# Fitting a helical minibinder to an acidic site on diphthamide biosynthesis protein 4

How does a binder grip a surface that mixes carboxylates with aromatic and aliphatic side chains? Charged groups need polar partners to make up for lost water, while their greasy neighbours favor close cover. This is the problem posed by diphthamide biosynthesis protein 4 from Harpellales.

Target sequence: MQNGQIDHYKTLGVDRLATFEEIKNRYRQLVLQLHPDKSQNLDTSAYEQVSNAWKVLKDANSRLRYDNEILNKGVKEDGIINENVDLEEMEFNQDTLDYTYGCRCSGNYIINEEDLERGVDIVGCDMCSLKIRVLYELNE

Starting binder, 84 residues in three helices: QNPPSKKSMKKIIKLLIEIIEAMKKLAAARGDRKRREKYRKEIRELIKEIVAEAKKGGVDASLLLKIIKNARARIFIKAFKQQQ

In silico complex, binder last:
């Protein structure tokens, strides 16, 4: 698997805003569970994914660089920007506090709390390769 | 559609202010997982209350949710800009 294709925070099961201590504790827990000496199938993929996530997230500079690359990934890599969508056109889910927009493939475009905080404006569908550009109407 | 009562409208305005304050506290608690979850829960409960109060008062809940939706975006995007 390639870097940037795997969400390192999801790999460790932590929030993207997690403190270093939370990341470290989760890493330690997972390493103990996935140690090659304890694996029945000799599949090191999960162990390697956890180790790679720690390598990136343990250092403040590499973490900042990784977070910036995630922010830019939707612009560079995949698909076609299908349309521009005003945030007002997106549905607000009062249970998750997320913003959603339906894709023609029956999937969804989702803006979550972390996306808002990072200023994400290009969002990929959760089921296909289409993308939208979200327009934030901010009157200052 | 009936006009909303003064009592119901006052309660809706109070709830809206509480929601906005909780969202500001949520944004300010960046990096504190326990405090963020506390404020998310508080916001969800307050939204349930304002929707219920809107239904009782004949107020269009979708308008209130739109106000909340836009306020949330403004609060969190502004917090991002201040971190740069």
């Amino acid at each position: 698997m390639q870097n940037g294709q795997i969400d390192h925070y999801k790999t460790l099961g932590v929030d993207r805003l997690a403190t270093f201590e939370e990341i470290k504790n989760r890493y330690r827990q997972l390493v103990l569970q996935l140690h090659p000496d304890k694996s029945q199938n000799l599949d090191t993929s999960a162990y390697e994914q956890v180790s790679n996530a720690w390598k990136v997230l343990k250092d403040a500079n590499s973490r900042l660089r990784y977070d910036n690359e995630i922010l830019n990934k939707g612009v560079k890599e995949d698909g076609i920007i299908n349309e521009n969508v005003d945030l007002e056109e997106m549905e607000f889910n009062q249970d998750t506090l997320d913003y959603t927009y339906g894709c023609r493939c029956s999937g969804n475009y989702i803006i979550n709390e972390e996306d808002l905080e990072r200023g994400v404006d290009i969002v990929g569908c959760d089921m296909c390769s289409l993308k939208i550009r979200v327009l934030y109407e901010l009157n200052e | 559609q009936n006009p909303p009562s003064k009592k119901s409208m006052k309660k809706i305005i109070k709830l809206l202010i509480e929601i906005i304050e909780a969202m500001k506290k949520l944004a300010a608690a960046r990096g504190d997982r326990k405090r963020r979850e506390k404020y998310r829960k508080e916001i969800r409960e307050l939204i349930k209350e304002i929707v219920a109060e809107a239904k009782k008062g004949g107020v269009d809940a979708s308008l209130l949710l739109k106000i909340i939706k836009n306020a949330r975006a403004r609060i969190f995007i502004k917090a991002f800009k201040q971190q740069q």

All structures and outcomes here are computed, not measured. Every replacement is in the binder, and each mutant is compared with the parent, the best design so far.

## 1. I77->V

Is shortening I77, which rests against target Y136 and L138, likely to harm binding? No, the predicted effect is neutral. Valine keeps both contacts, so the extra carbon seems dispensable. The parent stays.

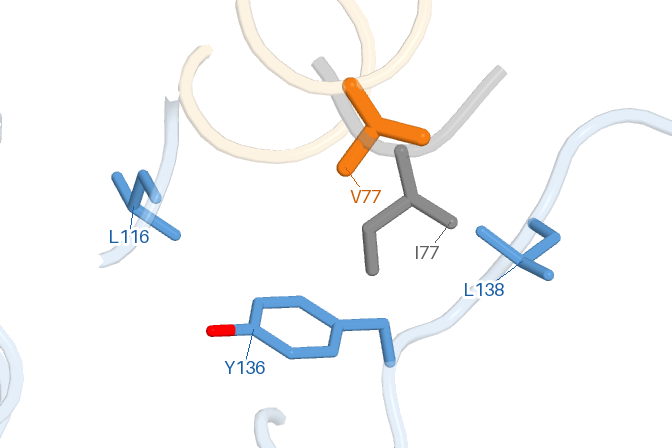
I77->V beside target L116, Y136 and L138, with the old side chain gray, the new one orange and target residues blue. In every panel, a dashed line is a polar contact in that particular model; the discussion ignores those that don't recur across predictions.

## 2. A73->V

The backbone of A73 hydrogen-bonds to target Y99. Does A73->V at least equal the parent? No, it falls short, with no reliable predicted pose. A branched side chain may crowd this close approach.

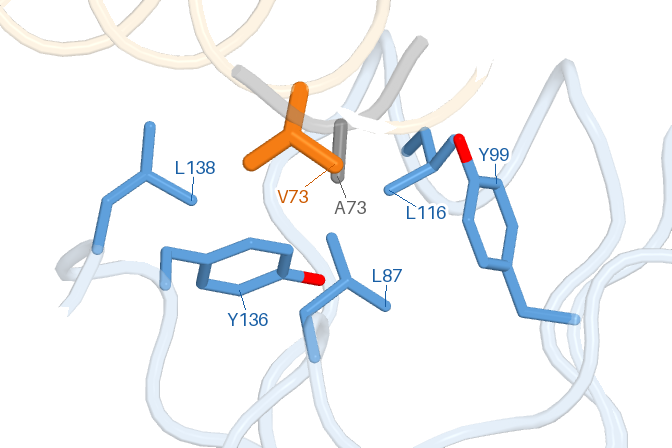
A73->V near target L87, Y99 and L116.

## 3. L26->Y, R72->K, K81->R

L26 grazes target E113, and K81 grazes target L138. R72 lies against target F92, L97 and Y99, hydrogen-bonds to the L97 backbone and pairs with E113. Do these replacements help or harm? Neither, in the prediction.

K72 keeps the hydrogen bond and salt bridge but leaves F92, Y26 settles against E113, and R81 brushes target Y136. Gains and losses may cancel, and the parent stays.

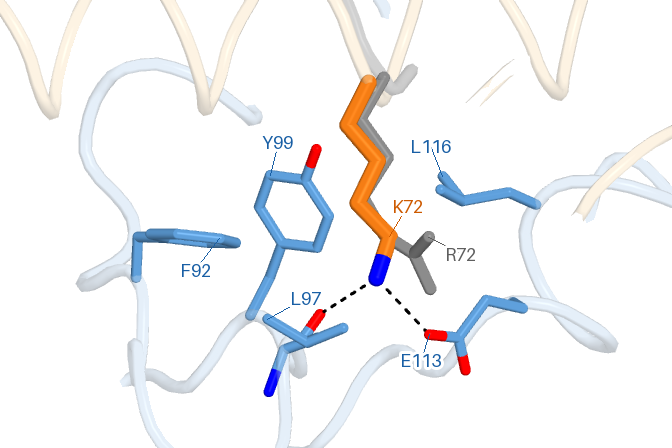
R72->K among target F92, L97, Y99 and E113.

## 4. G31->F, R44->H, N70->H

Loop residue G31 has no steady partner, R44 leans on target D95, and N70 skims target E88. Is this trio likely to hurt? Yes, it is predicted to be harmful, and docking becomes uncertain. Losing a flexible glycine or a positive charge could matter, but the causes cannot be separated.

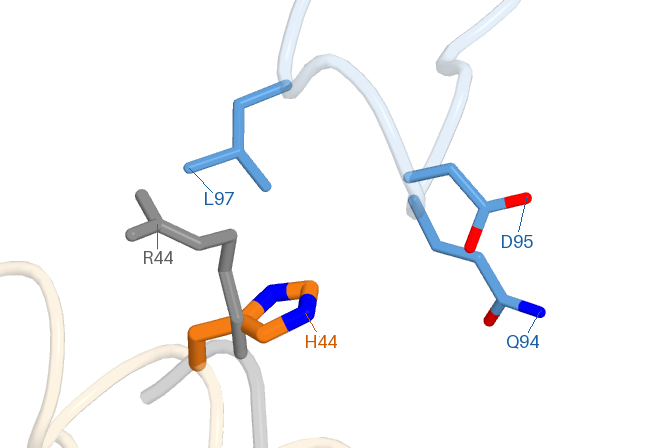
R44->H near target Q94, D95 and L97.

## 5. R30->L

R30, in a loop, only just reaches target E117. Does the leucine mutant keep up with the parent? No, it is predicted to fall far short, without a dependable pose. So light a contact hardly explains this, though longer-range attraction to the acidic surface might.

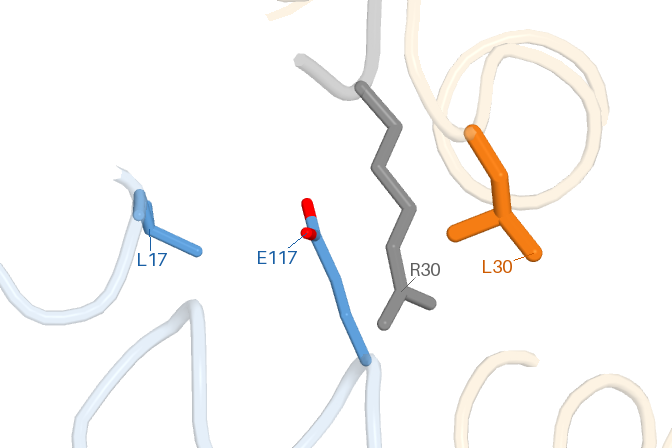
R30->L near target L17 and E117.

## 6. R44->W

Does tryptophan help or harm where R44 meets target D95? It is predicted to be very harmful, leaving no convincing complex. A rigid, neutral ring probably suits this acidic edge less than a flexible cation does.

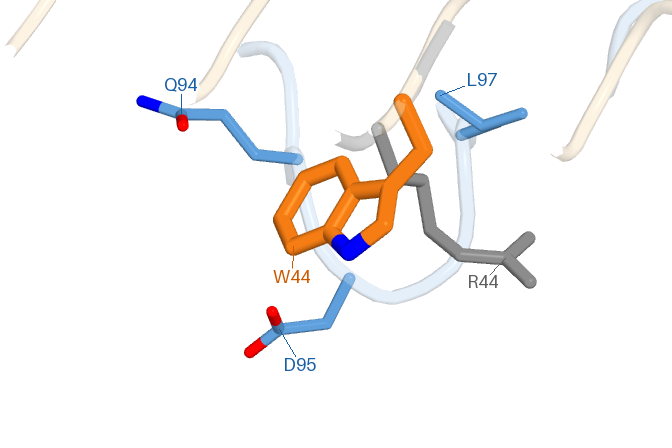
R44->W beside target Q94, D95 and L97.

## 7. K48->R, I77->F, F80->L

K48 makes no lasting contact, I77 meets target Y136 and L138, and F80 covers target E117, R118 and G119. Is binding likely to suffer? Yes, harm is predicted, and the pose is unresolved. Crowding at 77 or losing the flat ring at 80 could be responsible.

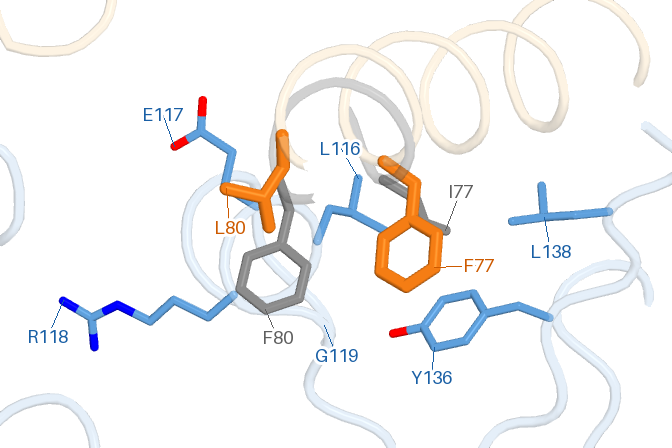
F80->L and I77->F laid onto the earlier pose, near target E117, R118, Y136 and L138.

## 8. R36->Q

R36 forms salt bridges with target E113 and E117. Can glutamine match it? No, the mutant falls short and has no firm predicted placement. An amide can donate hydrogen bonds, but these glutamates seem to want a charge.

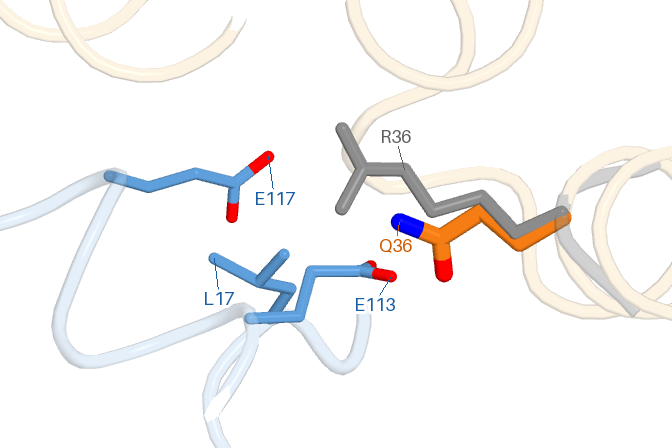
R36->Q laid onto the earlier pose, near target E113 and E117.

## 9. R33->A

R33 has no steady target contact. Is trimming it helpful or harmful? Neither, as modelled. Alanine also stays clear, which suggests that an arginine's value depends on its location. The parent is retained.

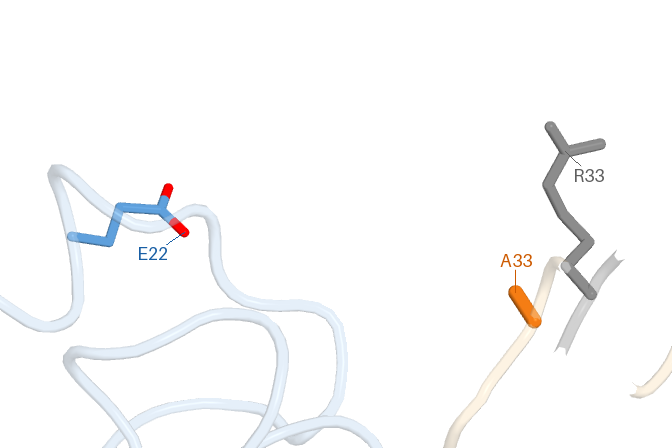
R33->A with target E22.

## 10. R36->L

Is leucine likely to be harmful where R36 bridges target E113 and E117? Yes, the predicted loss is large, with no trustworthy pose. Leucine offers neither charge nor hydrogen bonds, which may be why it fares worse than glutamine.

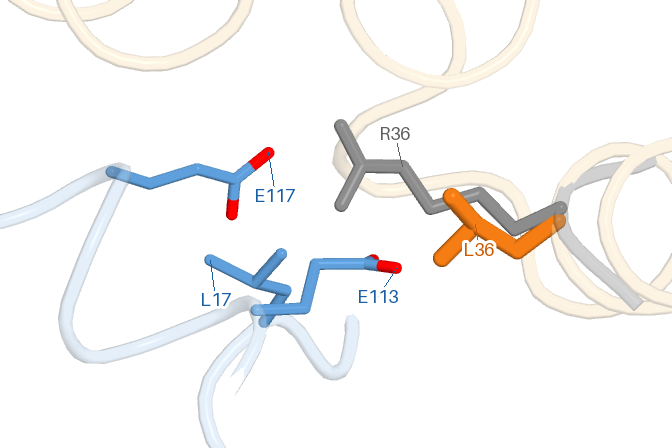
R36->L laid onto the earlier pose, near target E113 and E117.

## 11. F80->H

F80 lies across target E117, R118 and G119. Does histidine meet the parent's standard? Yes, and it is predicted to surpass it.

H80 keeps all three contacts and adds a hydrogen bond to the E117 backbone, while binder R40 gains contact with target L97. A ring that also donates a hydrogen bond seems well suited to this polar patch. This mutant becomes the parent.

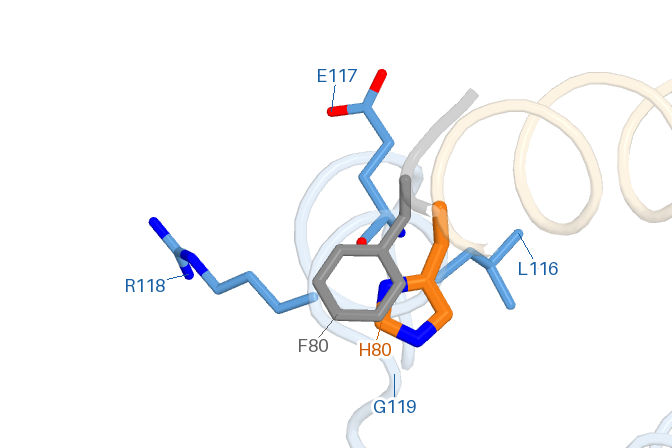
F80->H against target E117, R118 and G119.

## 12. L26->F, I47->S, H80->F

L26 now touches target E113, I47 meets target F92 and Q94, and H80 bonds to the target's E117 backbone. Do these replacements help or harm? They are predicted to harm greatly, and no clear pose emerges. The starting design docks with F80, so added bulk at 26 or lost hydrophobic cover at 47 probably contributes.

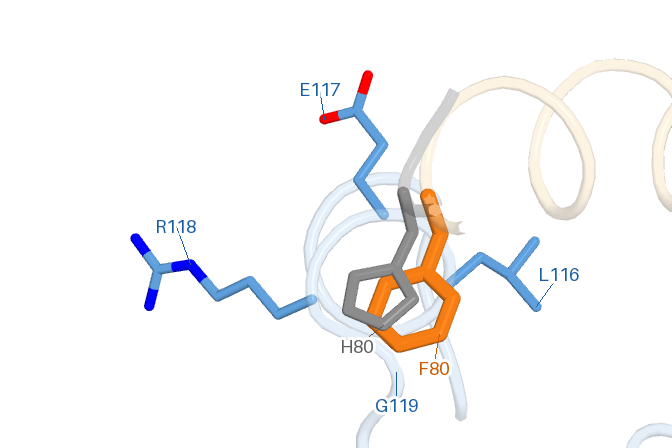
H80->F beside target E117, R118 and G119.

## 13. L65->F, F76->W, I77->A

L65 touches target Q94, F76 spans target E113, L116 and E117, and I77 meets target L116, Y136 and L138. Is resizing all three likely to hurt? Yes, severely, with no credible predicted complex. Larger rings may clash while alanine leaves a gap, though no replacement is isolated.

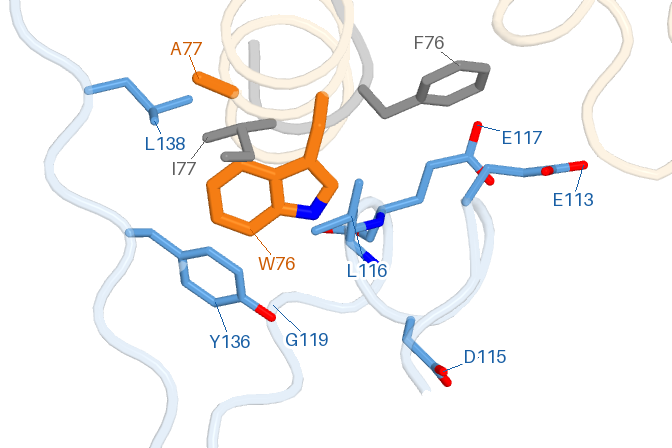
F76->W and I77->A laid onto the earlier pose, near target E113, L116, Y136 and L138.

## 14. R36->L, R72->S, A73->V

R36 pairs with target E117, R72 links the target's F92, L97 and Y99 patch to E113, and A73 bonds to Y99. Does this mutant hold level with the parent? No, it is predicted to fall far below, with its position uncertain. R36->L and A73->V each hurt alone, so the serine's part is unknown.

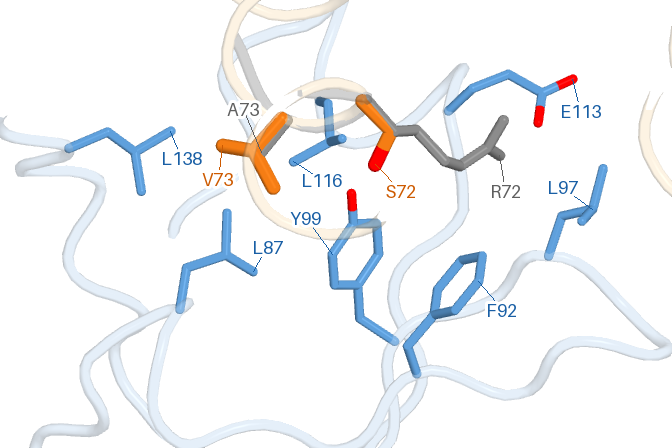
R72->S and A73->V laid onto the earlier pose, near target F92, L97, Y99 and E113.

## 15. K69->H, A73->M, R74->S

K69 hydrogen-bonds to the backbones of target E88 and M90 and lies along F92 and Y99. A73 bonds to target Y99, and R74 touches target L138 and E140 and bonds to the N139 backbone. Is the combination helpful or harmful? Very harmful, by prediction, with no settled pose. Histidine probably lacks lysine's reach, methionine may crowd Y99, and serine may give up R74's contacts.

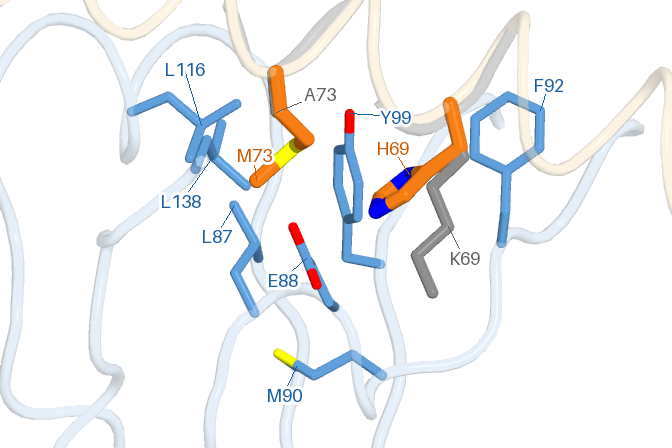
K69->H and A73->M laid onto the earlier pose, near target E88, M90, F92 and Y99.

## 16. K24->R, R72->L, K78->E

K24 and K78 have no steady partners, while R72 touches target F92, L97 and Y99, bonds to the L97 backbone and pairs with E113. Are these replacements likely to be harmful? No, a large benefit is predicted, and this mutant becomes the parent.

L72 fits against F92, Y99 and E113 without either polar bond, and R24 and E78 stay off the target. Leucine may cover the aromatic rings without the cost of burying a charge, but the gain belongs to the three replacements together.

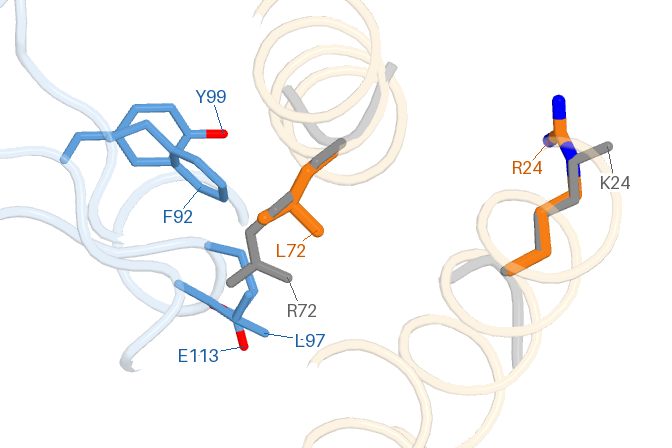
R72->L and K24->R, with the old binder laid onto the new pose, and target F92, L97, Y99 and E113.

## 17. Q1->N, L72->M, H80->Y

Q1 has no regular contact, L72 meets target F92, Y99 and E113, and H80 bonds to the target's E117 backbone. Does this mutant clear the parent's bar? No, it is predicted to fall short.

M72 touches L97 and Y99 but leaves F92 and E113. Y80 covers the same residues as histidine without the hydrogen bond, and N1 stays free. Either interface change could explain the decline.

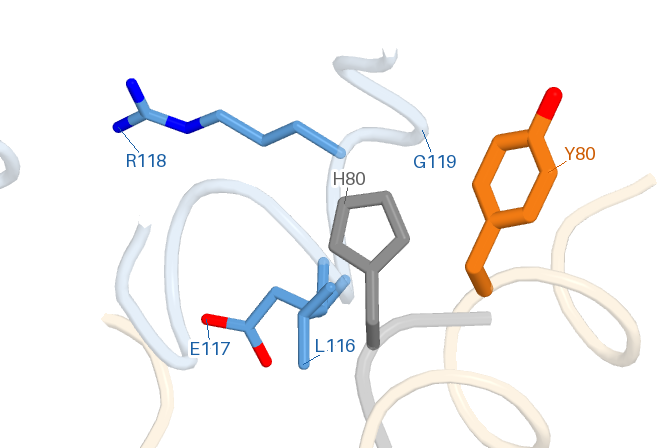
H80->Y beside target E117, R118 and G119.

## What does this target want from a binder?

The best design is mutant 16, which carries K24->R, R72->L, K78->E and F80->H. It has a confidently modelled interface and is predicted to bind far better than the starting design.

Final sequence: QNPPSKKSMKKIIKLLIEIIEAMRKLAAARGDRKRREKYRKEIRELIKEIVAEAKKGGVDASLLLKIIKNALARIFIEAHKQQQ

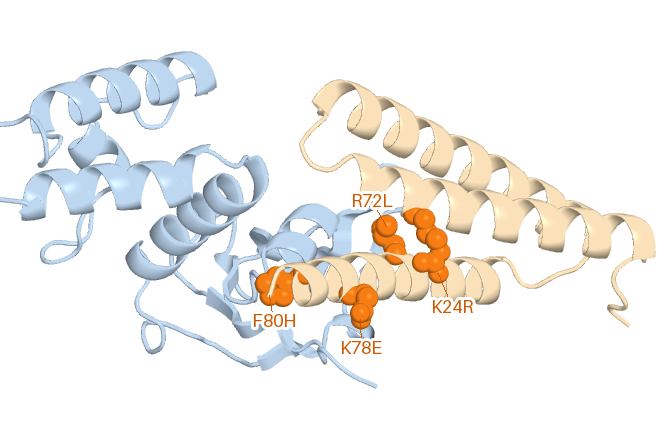
The final complex, with the target pale blue, the binder pale orange and side chains that differ from the start as orange spheres.

The predictions favor positive charge on the binder's first loop and second helix. R30 and R36 pair with target E117, R40 pairs with E113 and E114, and R44 lies against D95 and L97. Every neutral replacement tried at 30, 36 or 44 comes with a predicted loss.

On the third helix, they favor long K69 reaching the target backbone at E88 and M90, small A73 beside Y99, and H80 bonding to the E117 backbone. Hydrophobic residues complete the fit: L72 on the target's aromatic pair, F76 over E113 and E117, and isoleucine or valine at 77 against Y136 and L138. The case for L72 rests on combined replacements.

The predictions argue against removing those arginines, enlarging A73 or resizing several fitted hydrophobic residues at once.